The target is a dioxygenase, modelled with this sequence: MTQGPRVYGSERDDPAPGPQPGRDYRELTGGPLDGQLIEVTGWTEEDITTGAYLITPHSAFGPGGRASYGPTFSRPDGPWVWEGDVP

The starting binder is a nanobody, numbered sequentially along its chain: QVQLQESGGGLVQAGGSLRLSCTTSGFTFSIYAMSWFRQAPGEEREFVGAISWDGGTTDYADSVEGRFTISRDNAKNTFYLQMNSLKTEDTAVYYCARARRAMDAGLYEEEFGVWGQGTQVTVSS

Predicted starting complex, target first:
Amino acid sequence: MTQGPRVYGSERDDPAPGPQPGRDYRELTGGPLDGQLIEVTGWTEEDITTGAYLITPHSAFGPGGRASYGPTFSRPDGPWVWEGDVP
Amino acid sequence: QVQLQESGGGLVQAGGSLRLSCTTSGFTFSIYAMSWFRQAPGEEREFVGAISWDGGTTDYADSVEGRFTISRDNAKNTFYLQMNSLKTEDTAVYYCARARRAMDAGLYEEEFGVWGQGTQVTVSS
Repeated sequence: MTQGPRVYGSERDDPAPGPQPGRDYRELTGGPLDGQLIEVTGWTEEDITTGAYLITPHSAFGPGGRASYGPTFSRPDGPWVWEGDVP
Repeated sequence: QVQLQESGGGLVQAGGSLRLSCTTSGFTFSIYAMSWFRQAPGEEREFVGAISWDGGTTDYADSVEGRFTISRDNAKNTFYLQMNSLKTEDTAVYYCARARRAMDAGLYEEEFGVWGQGTQVTVSS
């Protein structure tokens, strides 16, 4: 069965790992979290355009490592693009 | 504008307790890890401890572990340091700090770079 995109941070066995009505998301493009969504409900616009470090065992640095994501300069309201991993 | 305001500092006798607060505004508090640092005169700023954005993970410097407790209240945009069993060597200006990037699960001291003004804690013998 094909499922919609997973929200970053949902549990492995979550029966509803996708986006919820009334919440705000950005798509994660590239890198270890490619195709997932990040929930940004209630974030200020500046926070959303700054982006985030997202812990994932699938980064180049393994467990405890983080993947950096944020919108591109030319599309601050667009998807978050992978910017590399950090330890 | 991003603001971090510390309060609760003061003079206390060794063995006593204090609770520091950091009230915040101008950003989405619930998506940033927060930390306390301290600096005694003539010393480098020292990491005290940090708490993850969701409150699920804490980390403390060895010198304060077991005596200090960090907590946060995301509904009030407020971050706390409970200091128990205070020693004269805890005398310092205490700073609240926010992580540079959102949702940073790393609690390493280099991840923190947005600072408050500081509050003085003086522990007398």

All structures and mutation effects described here come from computation, not from experiment.

## Design 1: positions 28, 101 and 108

Three binder mutations, Thr28 to Met, Arg101 to Lys and Tyr108 to Arg, are together predicted to boost binding greatly. The starting nanobody cannot be placed reliably on the target, but this variant can. Lys101, in the CDR3 loop, lies against target Gly51, Ala52 and Tyr53, hydrogen bonds to the backbone of Thr50 and Tyr69, and forms a salt bridge with Glu83. Lysine suits such a site, with a flexible hydrocarbon stem for packing and a charged tip for nearby oxygens.

Met28, in CDR1, rests on target Gly42 and Trp43 and makes a backbone hydrogen bond to Asp47, while Arg108 has no steady partner. No one mutation can be credited, and all three pass into the current lead.

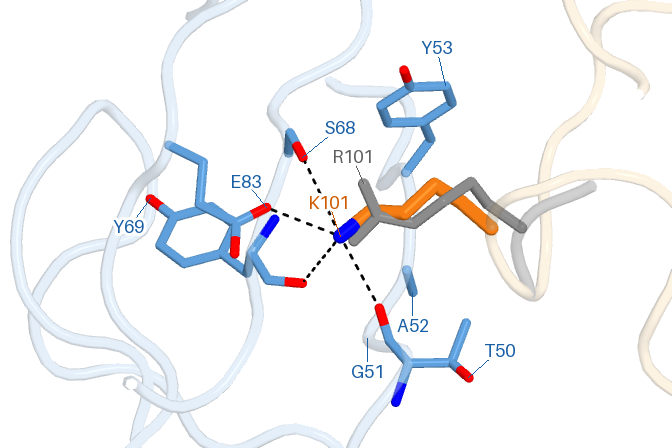
Arg101 to Lys near target Thr50, Tyr53, Tyr69 and Glu83, with the old side chain gray, the new one orange and target residues blue. Only one of the repeated predictions is pictured each time, with dashes for its possible hydrogen bonds; the text goes by what most predictions agree on, which may be fewer bonds.

## Design 2: position 104

Asp104 to Pro underperforms the current lead by a wide margin in silico. This CDR3 aspartate lies against target Tyr53 and pairs with target Arg66, whereas the proline variant has no dependable binding mode. Proline removes both the charge and the backbone NH and restricts the loop, any of which could be responsible.

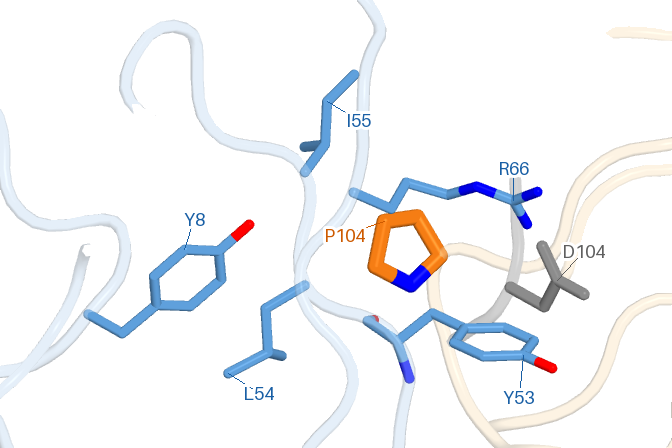
Asp104 to Pro beside target Tyr53, Ile55 and Arg66.

## Design 3: position 31

Ile31 to Leu comes out ahead in the prediction and joins the current lead. Both side chains sit against target Trp43 and Asp47, so the contacts alone do not explain the gain. Leucine branches farther from the backbone and may fit this CDR1 site more comfortably.

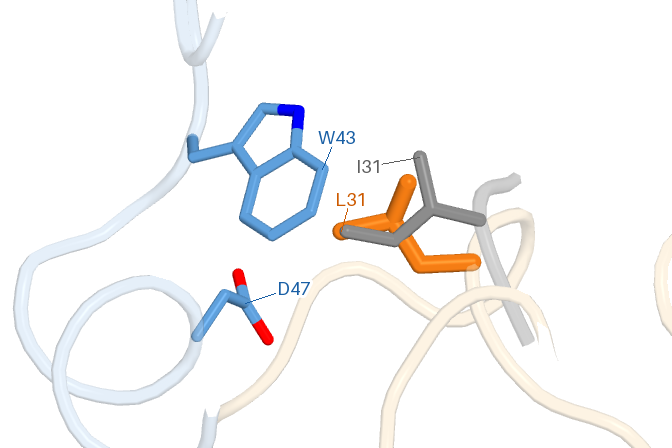
Ile31 to Leu with target Trp43 and Asp47.

## Design 4: positions 28 and 111

Met28 to Thr with Glu111 to Asp is computed to be favorable, and both enter the current lead. Restoring threonine gives up packing against target Trp43 but adds a side-chain hydrogen bond to Asp47 alongside the backbone one. In CDR3, the shorter Asp111 loses glutamate's salt bridge to target Arg66 and only grazes Tyr53.

Binder Asp104 also trades its salt bridge and Tyr53 packing for backbone hydrogen bonds with target Tyr53 and Arg66 and contact with Ile55. Binder Arg108 no longer sits near the like charge of target Arg66. Which mutation matters more is unresolved.

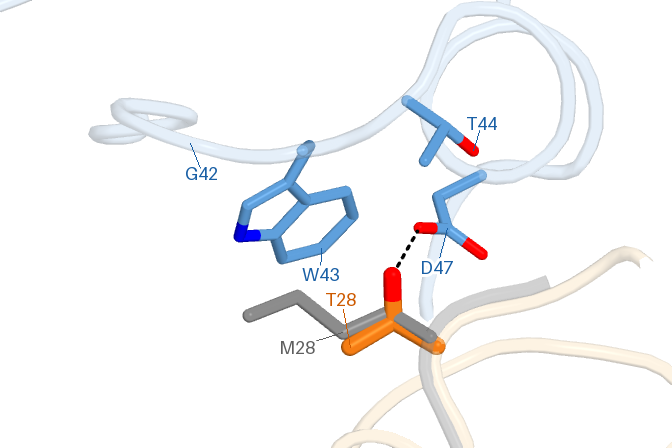
Met28 to Thr near target Gly42, Trp43 and Asp47.

## Design 5: positions 27, 32 and 104

Combining Phe27 to Tyr, Tyr32 to Arg and Asp104 to Lys is predicted to diminish binding sharply. No reliable complex emerges. In the current lead, Phe27 is peripheral, but Tyr32 hydrogen bonds to target Asp47 and Asp104 lies beside target Arg66. Lysine there may be repelled, though its effect is not isolated.

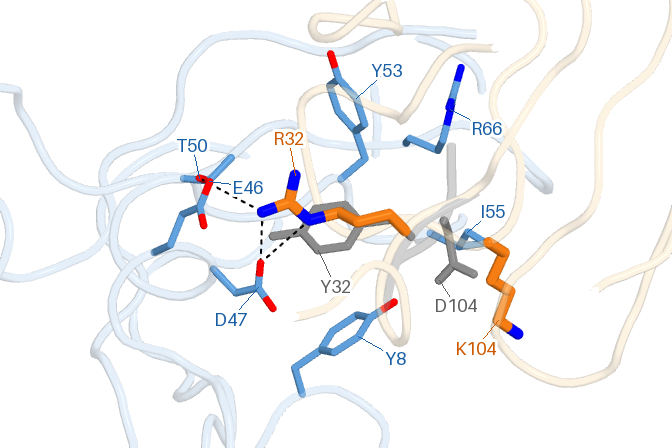
Tyr32 to Arg and Asp104 to Lys with target Asp47, Thr50, Tyr53 and Arg66.

## Design 6: positions 101, 103 and 111

Lys101 to Val, Met103 to Ile and Asp111 to Val together come out far behind in the prediction. The binder's placement becomes uncertain. Valine cannot reproduce the Lys101 salt bridge to target Glu83, and isoleucine may fit poorly where flexible Met103 meets target Trp43, Ala52 and Leu54. Asp111 has little contact to lose.

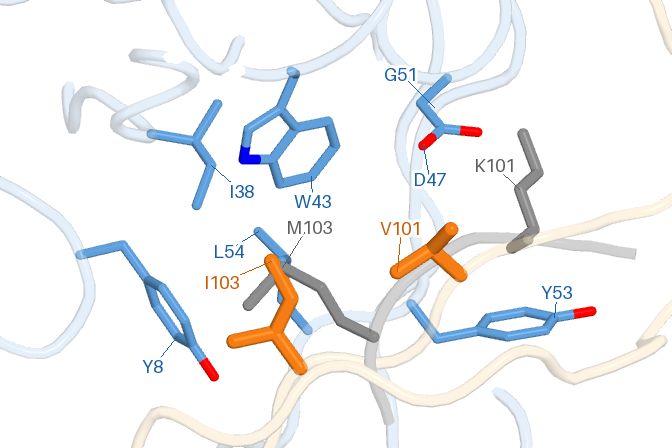
Lys101 to Val and Met103 to Ile near target Trp43, Gly51, Tyr53 and Leu54.

## Design 7: position 100

Arg100 to Glu is computed to be strongly unfavorable. Either CDR3 residue only brushes target Thr50 and Tyr53, so direct contacts explain little. Binder Asp104 loses its backbone hydrogen bonds, although it and Asp111 gain salt bridges to target Arg66. The charge reversal may disturb the loop or suit this rather acidic target poorly.

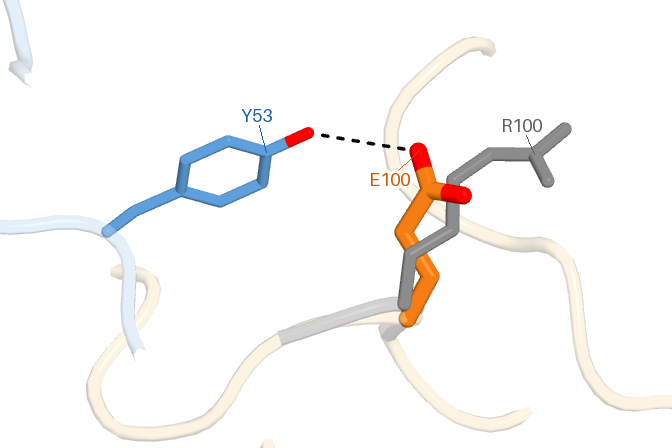
Arg100 to Glu beside target Tyr53.

## Design 8: position 102

With Ala102 to Phe, the binder underperforms in silico. Phenylalanine keeps alanine's packing against target Trp43 and Ala52 and its backbone pairing with Gly51 and Tyr53. However, binder Met103 loses target Trp43, binder Tyr32 loses target Thr50, and framework Val2 loses target Glu46. The ring appears to fit at other residues' expense.

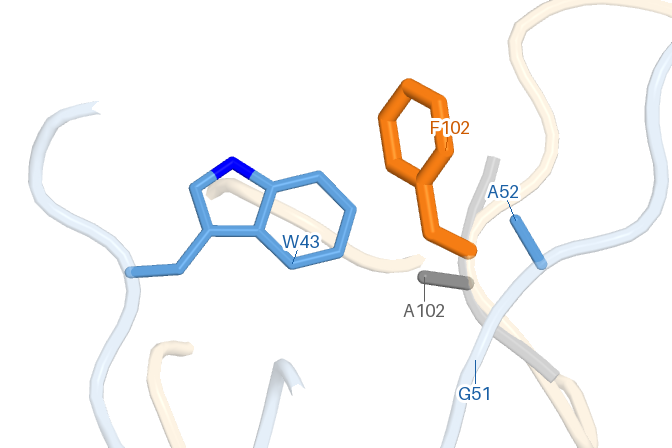
Ala102 to Phe with target Trp43, Gly51 and Ala52.

## Design 9: positions 103, 105 and 111

Met103 to Tyr, Ala105 to Pro and Asp111 to Ala are jointly predicted to diminish binding greatly. Tyr103 retains target Trp43 but loses Ala52 and Leu54, suggesting that a rigid ring covers this hydrophobic patch less well. Residue 105 shifts from target Tyr53 to Arg66, and Ala111 makes no lasting contact. The blame cannot be divided among them.

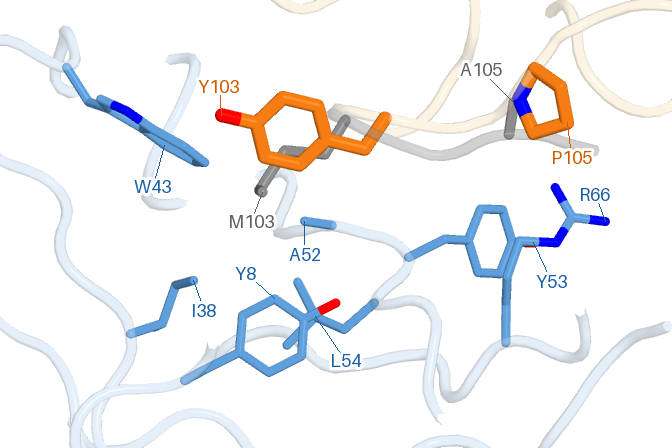
Met103 to Tyr and Ala105 to Pro near target Trp43, Tyr53, Leu54 and Arg66.

## Design 10: position 32

Tyr32 to Arg alone comes out behind in the prediction. Tyrosine hydrogen bonds to target Asp47 and lies against both Asp47 and Thr50. Arginine makes a salt bridge to Asp47 and a hydrogen bond to Thr50, but packs only against Thr50. The aromatic ring's fit may be worth more than the added polar contacts.

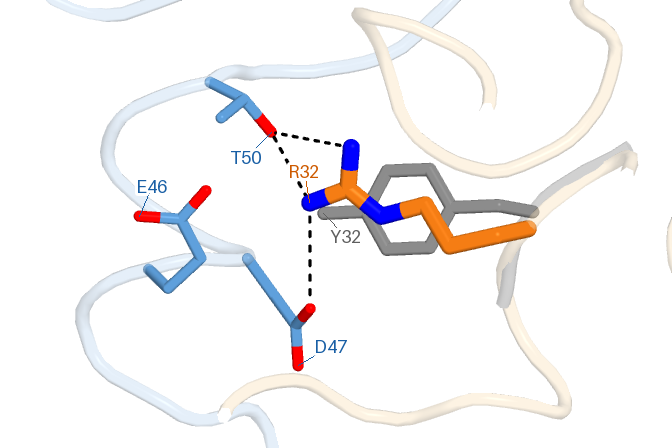
Tyr32 to Arg beside target Glu46, Asp47 and Thr50.

## Design 11: position 28

Thr28 to Tyr underperforms heavily in silico. Much like methionine earlier, tyrosine reaches target Gly42 and Trp43 and keeps the backbone bond to Asp47, but lacks threonine's side-chain bond. Binder Asp104 also loses its backbone pairing with target Tyr53. A small hydroxyl-bearing residue seems to seat the binder better.

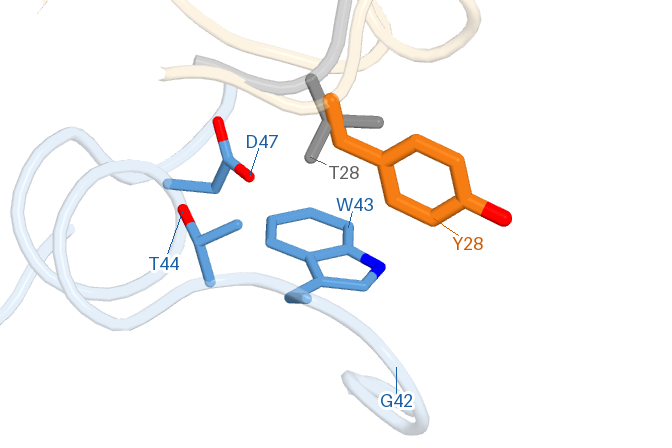
Thr28 to Tyr with target Gly42, Trp43 and Asp47.

## Design 12: position 102

Ala102 to Val is computed to be highly unfavorable. Valine keeps target Trp43 but shifts from Ala52 to Asp47 and Thr50, losing the backbone bond to Tyr53. Binder Met103 comes away from target Ala52 and Leu54. Since the larger phenylalanine costs less, branching next to the backbone may matter more here than size.

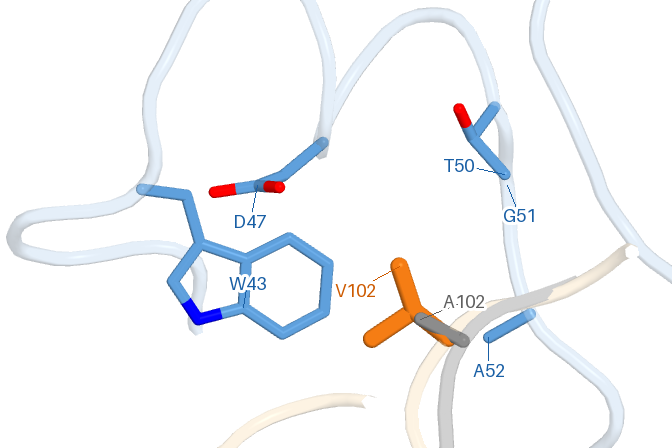
Ala102 to Val among target Trp43, Asp47, Thr50 and Ala52.

## Design 13: positions 26 and 101

Gly26 to Tyr with Lys101 to Thr falls far behind the current lead in the prediction. The complex has no well-defined arrangement. Gly26 in CDR1 only skims target Glu46, whereas Lys101 reaches target Glu83, which short, neutral threonine is unlikely to do. Losing glycine's flexibility could also contribute.

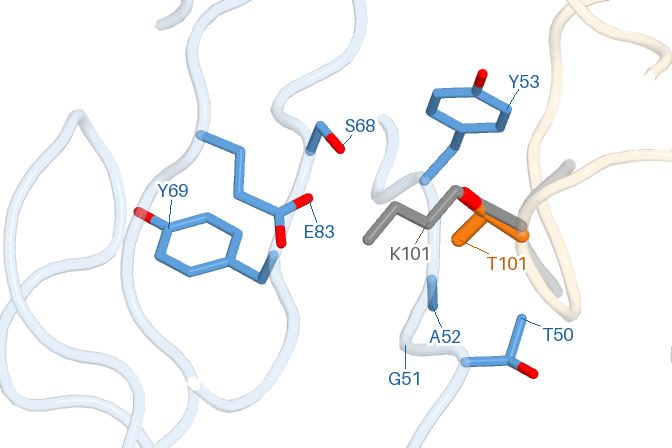
Lys101 to Thr, overlaid on the current lead's pose, with target Thr50, Tyr53 and Glu83.

## Design 14: positions 101 and 108

Lys101 to Gln plus Arg108 to Gly is predicted to diminish binding severely. No trustworthy placement results. Glutamine offers length and hydrogen bonding but no charge to match target Glu83. Glycine removes the side chain that rests on target Pro87 and may loosen CDR3, so either mutation could be responsible.

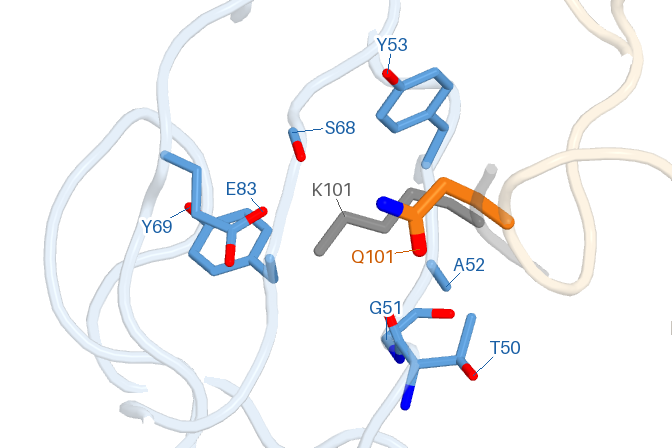
Lys101 to Gln near target Thr50, Tyr53 and Glu83.

## Design 15: positions 27, 105 and 108

A variant carrying Phe27 to Glu, Ala105 to Glu and Arg108 to Trp greatly underperforms in silico. Residue 27 stays marginal, while the packing of Ala105 against target Tyr53 and of Arg108 against target Pro87 gives way to glancing contacts. All three mutations make the binder more negative, which may add to the penalty.

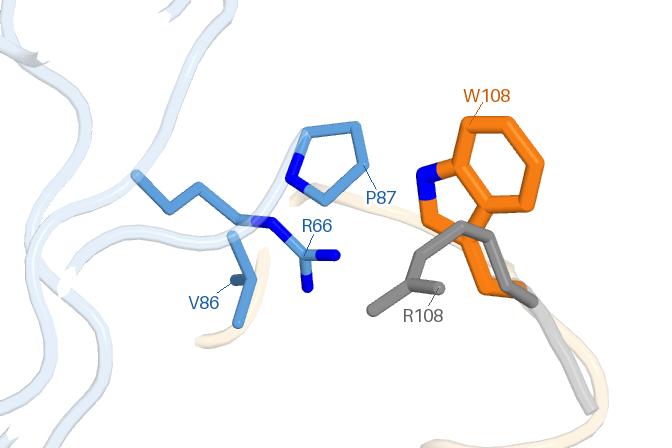
Arg108 to Trp beside target Arg66, Val86 and Pro87.

## Design 16: positions 98, 102 and 104

Arg98 to Ser, Ala102 to Phe and Asp104 to Tyr are computed to be very unfavorable together. The binder finds no convincing orientation. Phe102 alone costs less, so the other mutations probably add to the damage. In the current lead, Arg98 lightly touches target Glu46 and Thr50, while Asp104 closely engages target Tyr53, Ile55 and Arg66.

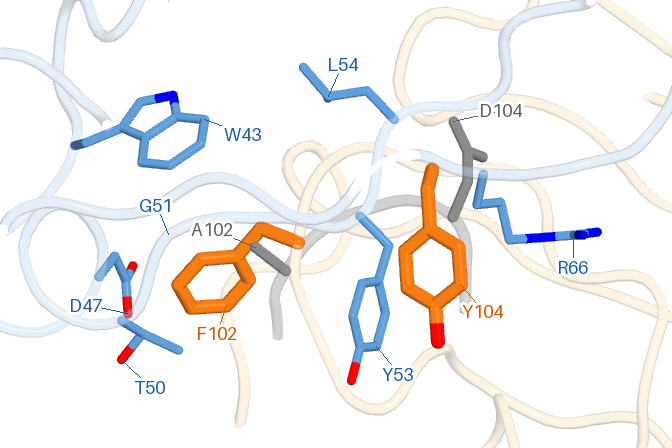
Ala102 to Phe and Asp104 to Tyr with target Trp43, Tyr53 and Arg66.

## Design 17: position 108

Arg108 to Lys comes out behind in the prediction. The charge is conserved, but arginine lies against target Pro87, whereas lysine only grazes Pro87 and Arg66. Binder Asp104 also exchanges its backbone bonds for a salt bridge to target Arg66. Arginine's longer reach and flat end may provide the better packing surface.

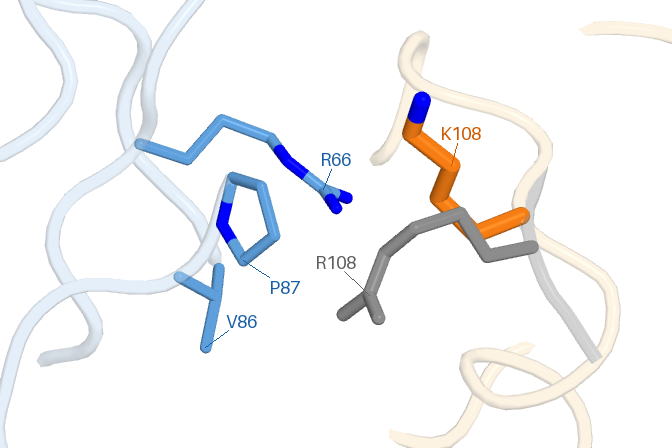
Arg108 to Lys near target Arg66, Val86 and Pro87.

## Design 18: positions 31, 32 and 98

Leu31 to Ile, Tyr32 to Trp and Arg98 to Glu together underperform by a large margin in silico. The binding geometry is too uncertain to interpret. Isoleucine reverses an earlier gain, tryptophan lacks the hydroxyl that tyrosine can offer target Asp47, and Glu98 may repel target Glu46. Their separate shares are unknown.

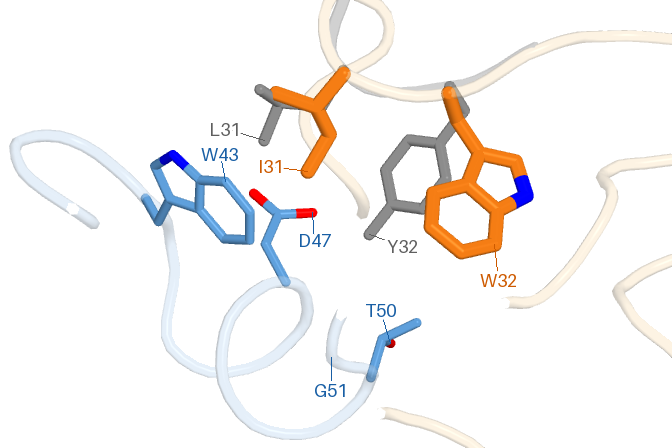
Leu31 to Ile and Tyr32 to Trp, overlaid on the current lead's pose, with target Trp43, Asp47 and Thr50.

## What the predictions favor

Design 4 ranks best overall, far ahead of the start in predicted binding. It carries Ile31 to Leu, Arg101 to Lys, Tyr108 to Arg and Glu111 to Asp.

Its sequence is: QVQLQESGGGLVQAGGSLRLSCTTSGFTFSLYAMSWFRQAPGEEREFVGAISWDGGTTDYADSVEGRFTISRDNAKNTFYLQMNSLKTEDTAVYYCARARKAMDAGLREEDFGVWGQGTQVTVSS

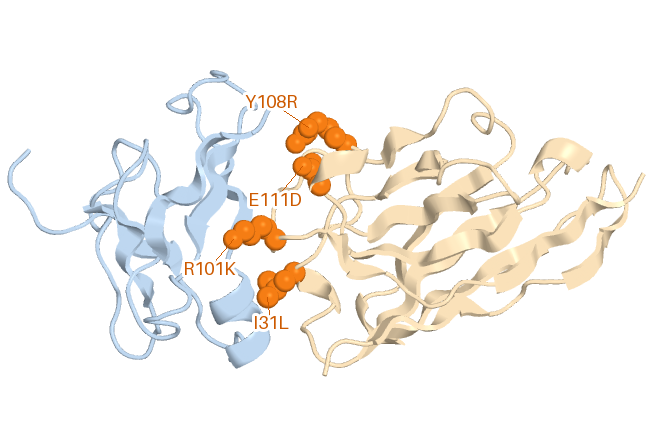
The whole complex, with the target pale blue, the binder pale orange and side chains that differ from the start as orange spheres.

The predictions favor a CDR3 that pairs its backbone with target Gly51 and Tyr53. On the binder, this goes with lysine at 101 to reach target Glu83, a small alanine at 102, flexible hydrophobic methionine at 103 for target Trp43 and Leu54, and aspartate at 104 beside target Arg66. Binder Ala105 and Arg108 add packing, and arginine is preferred to glutamate at 100. The preferences at 101, 103 and 105 rest on contacts and combined mutations, so they are less certain.

In CDR1, the favored residues gather around target Asp47: a small hydrogen-bonding threonine at 28, leucine at 31 and aromatic tyrosine at 32.

The predictions disfavor bulk at binder positions 28 and 102, valine at 102, proline at 104 and added negative charge at 100. Several lower-ranked designs gain salt bridges, which suggests that preserving backbone pairing and close packing matters more on this target than adding charge pairs.